# Designing a minibinder against a DUF3168 domain-containing protein from *Tetragenococcus halophilus*

Target, the DUF3168 domain-containing protein: MDFINAALPLVKFYNDTLDLFESVRANKLDSGAPLPALMVKQVDRTTIQLLVRADDDIEAMNLCEFIGNDIKRNFDRVKGINIFDIDFQTTPTPDLDEETDKPECWCYLDIKYFEN

Starting binder, a 94-residue minibinder: SDEEIEELLRNMKRFLKSIKDEISELLDKYNSSDDKDDKKSYREEIKKYLEEHYGQLKEQKEEFERLSDEIDDDEYEDIEREFFRFFNYQKFLQ

Predicted starting complex, target first:
Amino acid sequence: MDFINAALPLVKFYNDTLDLFESVRANKLDSGAPLPALMVKQVDRTTIQLLVRADDDIEAMNLCEFIGNDIKRNFDRVKGINIFDIDFQTTPTPDLDEETDKPECWCYLDIKYFEN
Amino acid sequence: SDEEIEELLRNMKRFLKSIKDEISELLDKYNSSDDKDDKKSYREEIKKYLEEHYGQLKEQKEEFERLSDEIDDDEYEDIEREFFRFFNYQKFLQ
Repeated sequence: MDFINAALPLVKFYNDTLDLFESVRANKLDSGAPLPALMVKQVDRTTIQLLVRADDDIEAMNLCEFIGNDIKRNFDRVKGINIFDIDFQTTPTPDLDEETDKPECWCYLDIKYFEN
Repeated sequence: SDEEIEELLRNMKRFLKSIKDEISELLDKYNSSDDKDDKKSYREEIKKYLEEHYGQLKEQKEEFERLSDEIDDDEYEDIEREFFRFFNYQKFLQ
């Protein structure tokens, strides 16, 4: 398997550069993750998912919209992957985590990149 | 004149978008492929495309920089980022 997981470089980037989330994780959020929390998951070779879980539904939506737009403007600063472009595939979609009953908001992004 | 500068910026943005669209199309193929030989071929196509347009990109960037006093600061920053994207990618592919 030759594709790189973009989730890890993005998680590191946002842990290093922004103080908006109590936790930033790849692939899943534990039920006890400190909130607000960001999950980044590469769902296939060209698609990543962003998911925000928060105590408040408006907070989750606002943070999801913010982080999706922030990636679009700052992907060239992400180390460990050479991203050419990222754009929304879907709009931020409100949801609820059934396990924790916490509000969530997620979106899918299309990513175009070379591996390092 | 203001009209001439606006037309120059529109043409510059159109040029940058055309290059972005072509590279994006090739990268979609690259990222979607399982085949190492196909991925290598797409990477070489992108490298060749950027090499073919390097002179034109450089000329456009120099003209853009000469217009710095005529361009709104936010718009200048947005266009500058587009140029930076291409030169970074060309440097990476060397």

All structures and binding effects on this page are computed, and however plausible they look, none has been measured.

## The target surface

The site mixes greasy and charged patches. Target Phe84 and Phe114 offer aromatic surface, with Tyr113 and Phe75 nearby. Around them sit positive charges (Arg45, Arg73, Arg77, Lys112) and negative ones (Asp76, Asp85, Glu115). The binder covers this with three helices. Helix 1 runs past Phe84, Lys112 and Tyr113, helix 2 reaches Phe114 and Glu115, and helix 3 spans Arg73 to Phe114. Both chains have a Phe84, so each mention says which is meant.

The starting design is the first baseline. A candidate replaces it only if it is predicted to bind better.

## Helices 1 and 3 around target Phe84

The first candidate carries one change, I23V. Ile23, in helix 1 of the binder, packs on target Phe84. The I23V substitution is predicted to be neutral with respect to affinity for the target, so the baseline stays. Val23 still packs on Phe84. Probably the smaller side chain is greasy enough to do the same job.

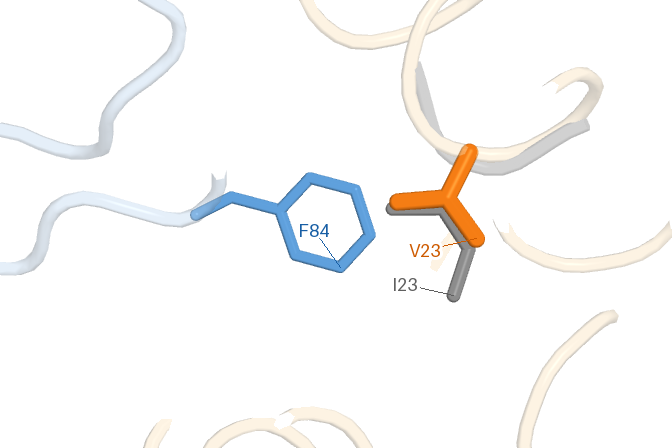
I23V beside target Phe84, with the old side chain in gray, the new one in orange and the target in blue. Each close-up shows one of several predicted models, with close polar atoms joined by dashes; some don't hold up in repeat predictions, and the text doesn't count them.

The next candidate combines F84L and F86A in helix 3. Binder Phe84 makes only slight contact with target Asp76, while binder Phe86 packs on target Phe84. With F84L and F86A, this binder is predicted to grip the target worse, and the baseline is kept. The model places neither new side chain with confidence. Losing aromatic surface at 86 may contribute, but the pair is not separated.

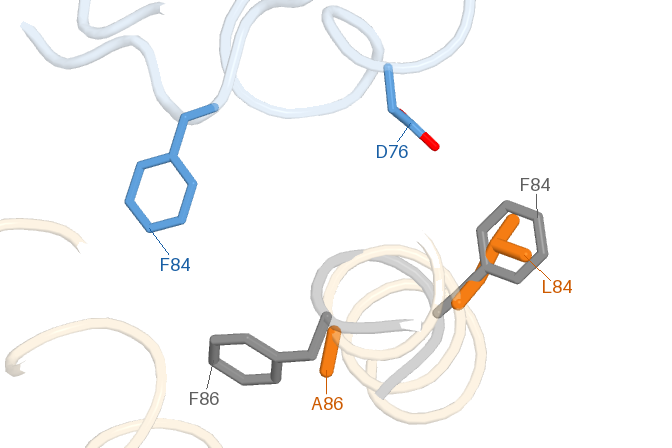
F84L and F86A on the binder, near target Asp76 and Phe84.

Three changes come together next: N31S, F86L and L93Q. Asn31, in helix 1, packs on target Tyr113 and its side chain hydrogen-bonds to that residue's backbone. Phe86 packs on target Phe84, and Leu93, in helix 3, on Phe114. Relative to the baseline, N31S, F86L and L93Q together are predicted to weaken the association with the target strongly, and they are dropped. None of the new side chains settles into a trusted position. A polar glutamine facing Phe114 is one plausible cause among three.

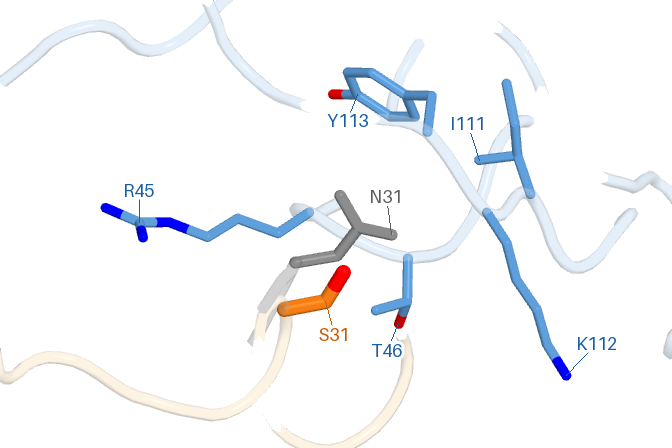
N31S near target Arg45, Thr46, Lys112 and Tyr113.

Another candidate pairs S24H with L93S. Ser24, in helix 1, packs on target Lys112, and Leu93 on Phe114. The S24H and L93S substitutions are predicted to reduce affinity for the target, and the baseline does not move. The new contacts cannot be read reliably. Serine is small and polar, so it likely covers Phe114 less well than leucine, though histidine's share is unknown.

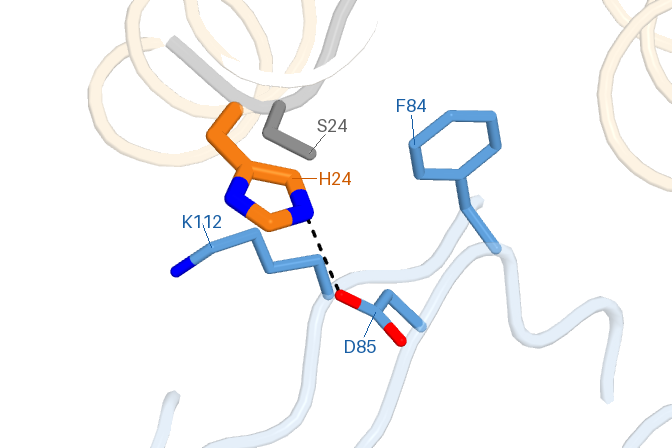
S24H near target Phe84, Asp85 and Lys112.

The following candidate has L57I, F84R and R85A. Leu57, in helix 2, has no steady contact with the target, and binder Phe84 has little. Arg85, in helix 3, packs on target Phe84, hydrogen-bonds to its backbone and forms a salt bridge with Asp85. With these three changes, this binder is predicted to grip the target about the same, so they are not carried forward. Arg84 gains a salt bridge with Asp76, while Ala85 keeps only faint contact with Phe75 and Asp76. The new charge pair may offset the lost one.

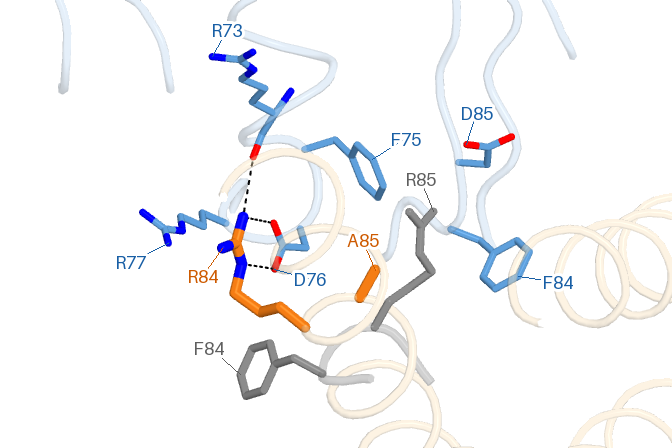
F84R and R85A near target Arg73, Asp76, Phe84 and Asp85.

## Helix 1 at the Tyr113 strand, and its neighbors

N31L is tried alone. Asn31 still has its packing on target Tyr113 and its hydrogen bond to the backbone there. Relative to the baseline, N31L is predicted to strengthen the association with the target, and it becomes the new baseline. Leu31 packs on Thr46, Lys112, Tyr113 and Glu115, and its own backbone hydrogen-bonds to Arg45. The larger, greasy side chain probably gains more from this packing than asparagine did from its hydrogen bond.

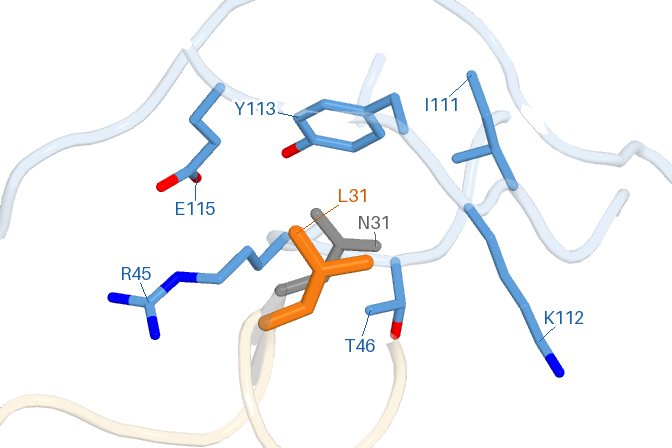
N31L near target Arg45, Thr46, Lys112, Tyr113 and Glu115.

On that baseline, a candidate combines K20V, R81L and F84A. Lys20, in helix 1, packs on target Phe84 and forms a salt bridge with Asp85. Arg81, in helix 3, pairs with Asp76 and hydrogen-bonds to the backbone of Arg73. Binder Phe84 only grazes Asp76. The K20V, R81L and F84A substitutions are predicted to reduce affinity for the target greatly, and the baseline holds. The new side chains have no dependable placement. Two positive charges that faced target acids are gone, which is a likely part of the loss.

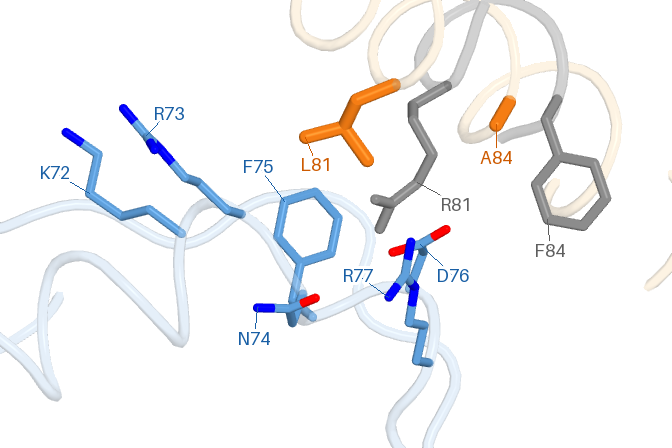
R81L and F84A near target Arg73, Phe75, Asp76 and Arg77.

D35S and R43A arrive together. Asp35, in the loop after helix 1, has no steady contact with the target, and Arg43, in helix 2, only skims Asn116. With D35S and R43A, this binder is predicted to grip the target worse, and neither change is kept. Ala43 has slight contact with Phe114, and Ser35 has no steady contact. Such small local differences do not explain the drop.

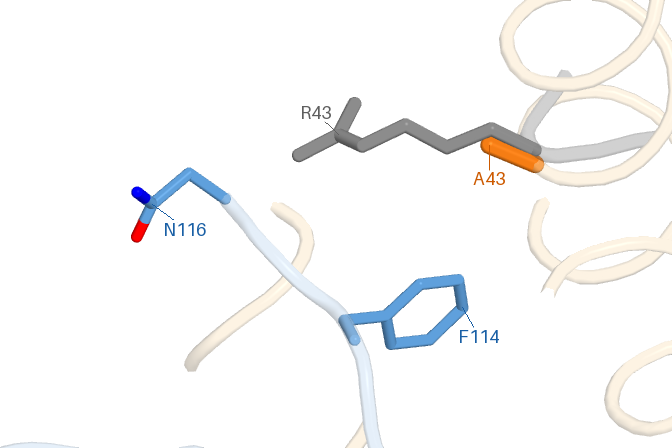
R43A near target Phe114 and Asn116.

The next candidate holds D21K, S32A and F92H. Asp21 has no steady contact with the target, and Ser32 lies at the edge of Arg45; both are in helix 1. Phe92, in helix 3, packs on Asn82, Phe114 and Asn116. Relative to the baseline, D21K, S32A and F92H are predicted to weaken the association with the target, so they are set aside. His92 keeps only Asn82, while Lys21 and Ala32 behave much like the residues they replace. Histidine is more polar than phenylalanine and may suit Phe114 less well.

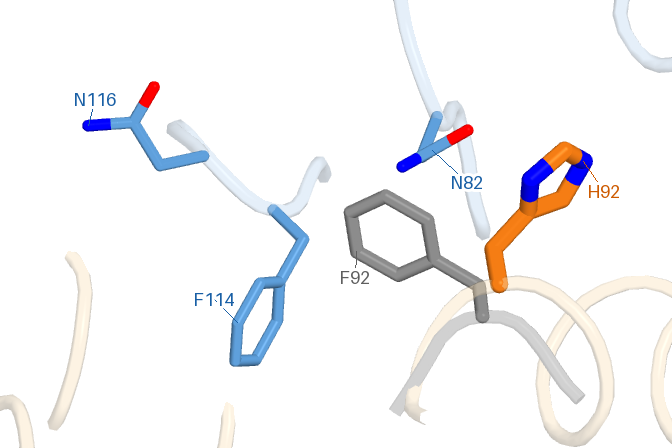
F92H near target Asn82, Phe114 and Asn116.

## Helices 1 and 3 between Lys112 and Asp76

S24L and Y89A are tried as a pair. Ser24 now hydrogen-bonds to target Lys112. Tyr89, in helix 3, packs on Phe84 and Phe114 and hydrogen-bonds to the backbone of Ile83 and Phe84. The S24L and Y89A substitutions are predicted to enhance affinity for the target, and both enter the baseline. Leu24 packs on Phe84, Asp85 and Lys112, and Ala89 still packs on both phenylalanines. Leucine's added greasy surface may help, but the two effects are not separated.

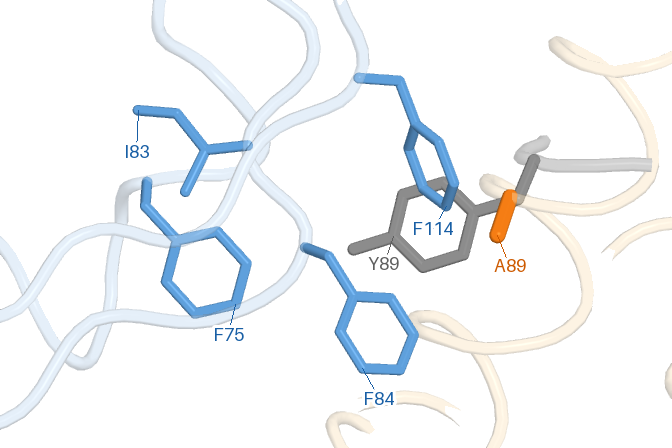
Y89A near target Phe75, Ile83, Phe84 and Phe114.

K39I, R81S and R85A follow. Lys39, in helix 2, forms a salt bridge with target Glu115. Arg81 packs on Arg73 and hydrogen-bonds to its backbone, and Arg85 has its salt bridge with Asp85 and its contacts with Phe84. With these three changes, this binder is predicted to grip the target far worse, and the baseline remains. Ile39 packs on Met1, Ser81 hydrogen-bonds to Asp76 and the Arg73 backbone, and Ala85 packs on Phe75 and Phe84. The lost salt bridges to Glu115 and Asp85 are a likely cause.

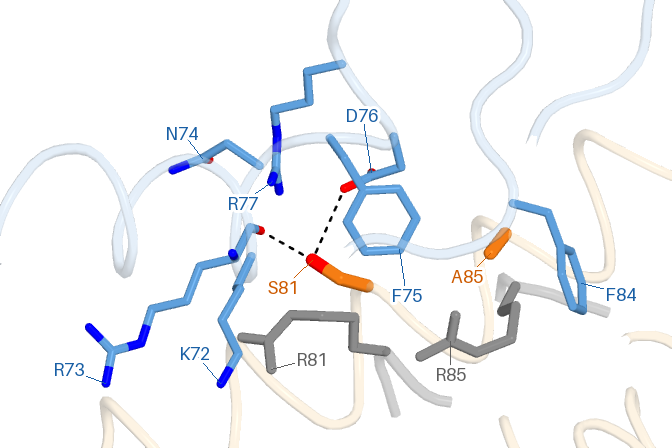
R81S and R85A near target Arg73, Phe75, Asp76 and Phe84.

Another triple is S33T, F84R and F86Q. Ser33, in the loop after helix 1, hydrogen-bonds to target Arg45 through its backbone. Binder Phe84 has no steady contact, and Phe86 packs on target Phe84. Relative to the baseline, S33T, F84R and F86Q are predicted to strengthen the association with the target, and all three are carried forward. Arg84 forms a salt bridge with Asp76, despite lying near Arg77, while Thr33 and Gln86 make only light contact. The new charge pair is the likeliest gain, with Arg85 still in place this time.

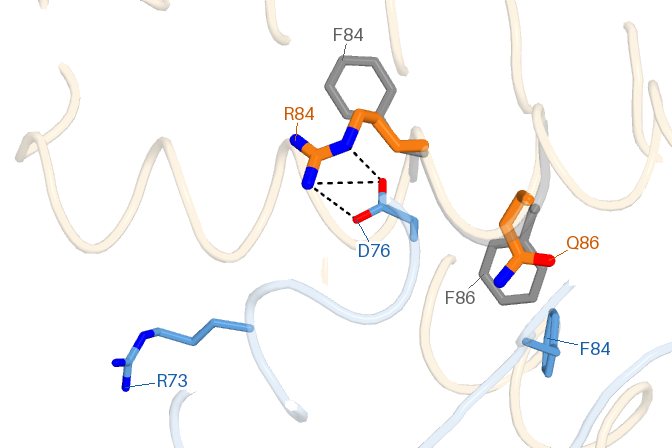
F84R and F86Q near target Arg73, Asp76 and Phe84.

## The end of helix 1 and the start of helix 2

S32A now appears by itself. Ser32 only brushes target Arg45. The S32A substitution is predicted to be neutral with respect to affinity for the target, and the baseline is unchanged. Ala32 touches Arg45 just as lightly, so there is probably little here to gain or lose.

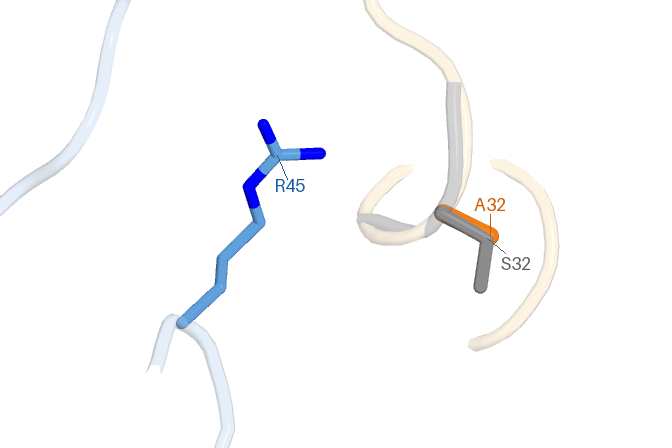
S32A near target Arg45.

D28Y and I46E are combined next. Asp28, in helix 1, forms a salt bridge with target Lys112, and Ile46, in helix 2, packs on Phe114. With D28Y and I46E, this binder is predicted to grip the target far worse, and both are discarded. Neither new residue has a believable pose. The pair removes a charge that matched Lys112 and puts another against an aromatic ring, so either could plausibly hurt.

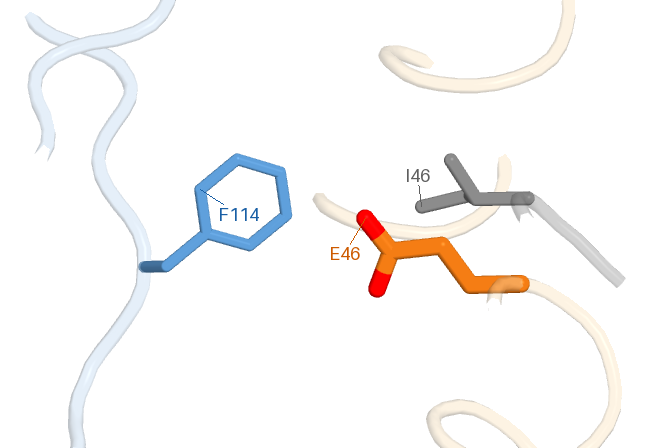
I46E near target Phe114.

S32A returns, now with E59K. Ser32 has its light touch on Arg45, and Glu59, in helix 2, has no steady contact with the target. Relative to the baseline, S32A with E59K is not predicted to alter the association with the target, and the baseline stands. Neither position's contacts change, which fits their place at the margin.

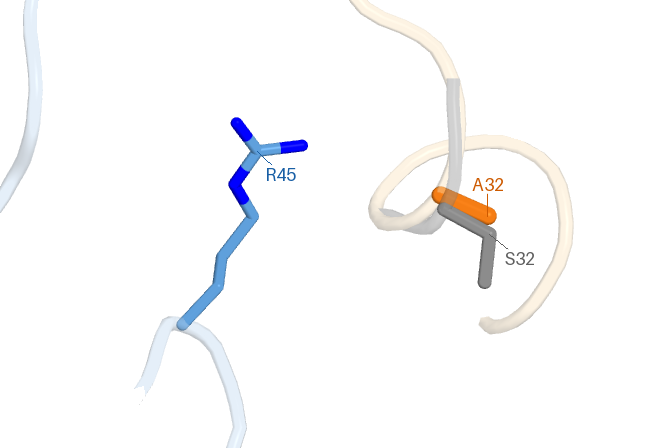
S32A, here made together with E59K, near target Arg45.

I23V also returns, with D34P and K39Q. Ile23 packs on target Phe84, Asp34 in the loop forms a salt bridge with Arg45, and Lys39 forms one with Glu115. The I23V, D34P and K39Q substitutions are predicted to reduce affinity for the target, and the baseline is retained. Val23 still packs on Phe84, but Pro34 has no steady contact and Gln39 only grazes Met1 and Arg45. Losing two salt bridges is the likely reason.

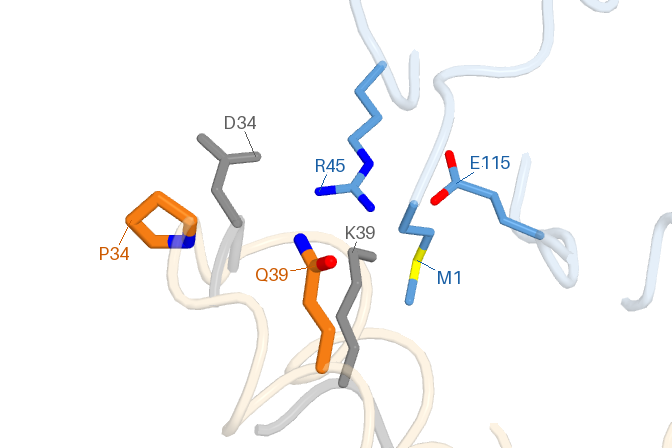
D34P and K39Q near target Met1, Arg45 and Glu115.

The overall best is therefore the baseline with S24L, N31L, S33T, F84R, F86Q and Y89A, predicted to bind far better than the starting design.

Final binder: SDEEIEELLRNMKRFLKSIKDEILELLDKYLSTDDKDDKKSYREEIKKYLEEHYGQLKEQKEEFERLSDEIDDDEYEDIEREFRRQFNAQKFLQ

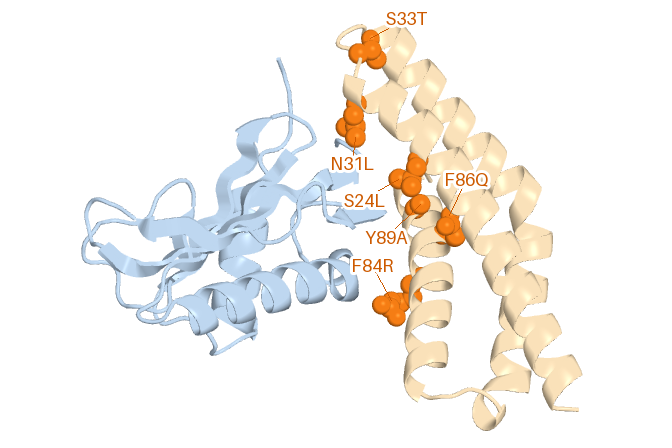
The whole final complex, with the target in pale blue, the binder in pale orange and the side chains that differ from the start as orange spheres.

## What this target wants from a binder

The predictions favor greasy side chains over target Phe84 and Phe114. Position 23 accepts isoleucine or valine, and leucine at 31 is the clearest single gain. Leucine at 24 looks good, though it is tested only alongside Y89A, which shows that alanine is acceptable at 89. Ile46, Phe92 and Leu93 are best left greasy: every polar or charged replacement there sits in a weaker candidate, always with other changes.

They also favor charges that answer the target's own. Lys20 and Arg85 face Asp85, Arg84 faces Asp76, Asp28 faces Lys112, Asp34 faces Arg45 and Lys39 faces Glu115. Arg81 is worth keeping for its hold on Arg73. The evidence for each is shared with other changes, and R85A is tolerated once, when Arg84 arrives with it.

Position 86 need not be aromatic, since glutamine is part of a better candidate, and position 32 is tolerant. The main things to avoid are removing a matched charge and placing polar groups against the phenylalanines.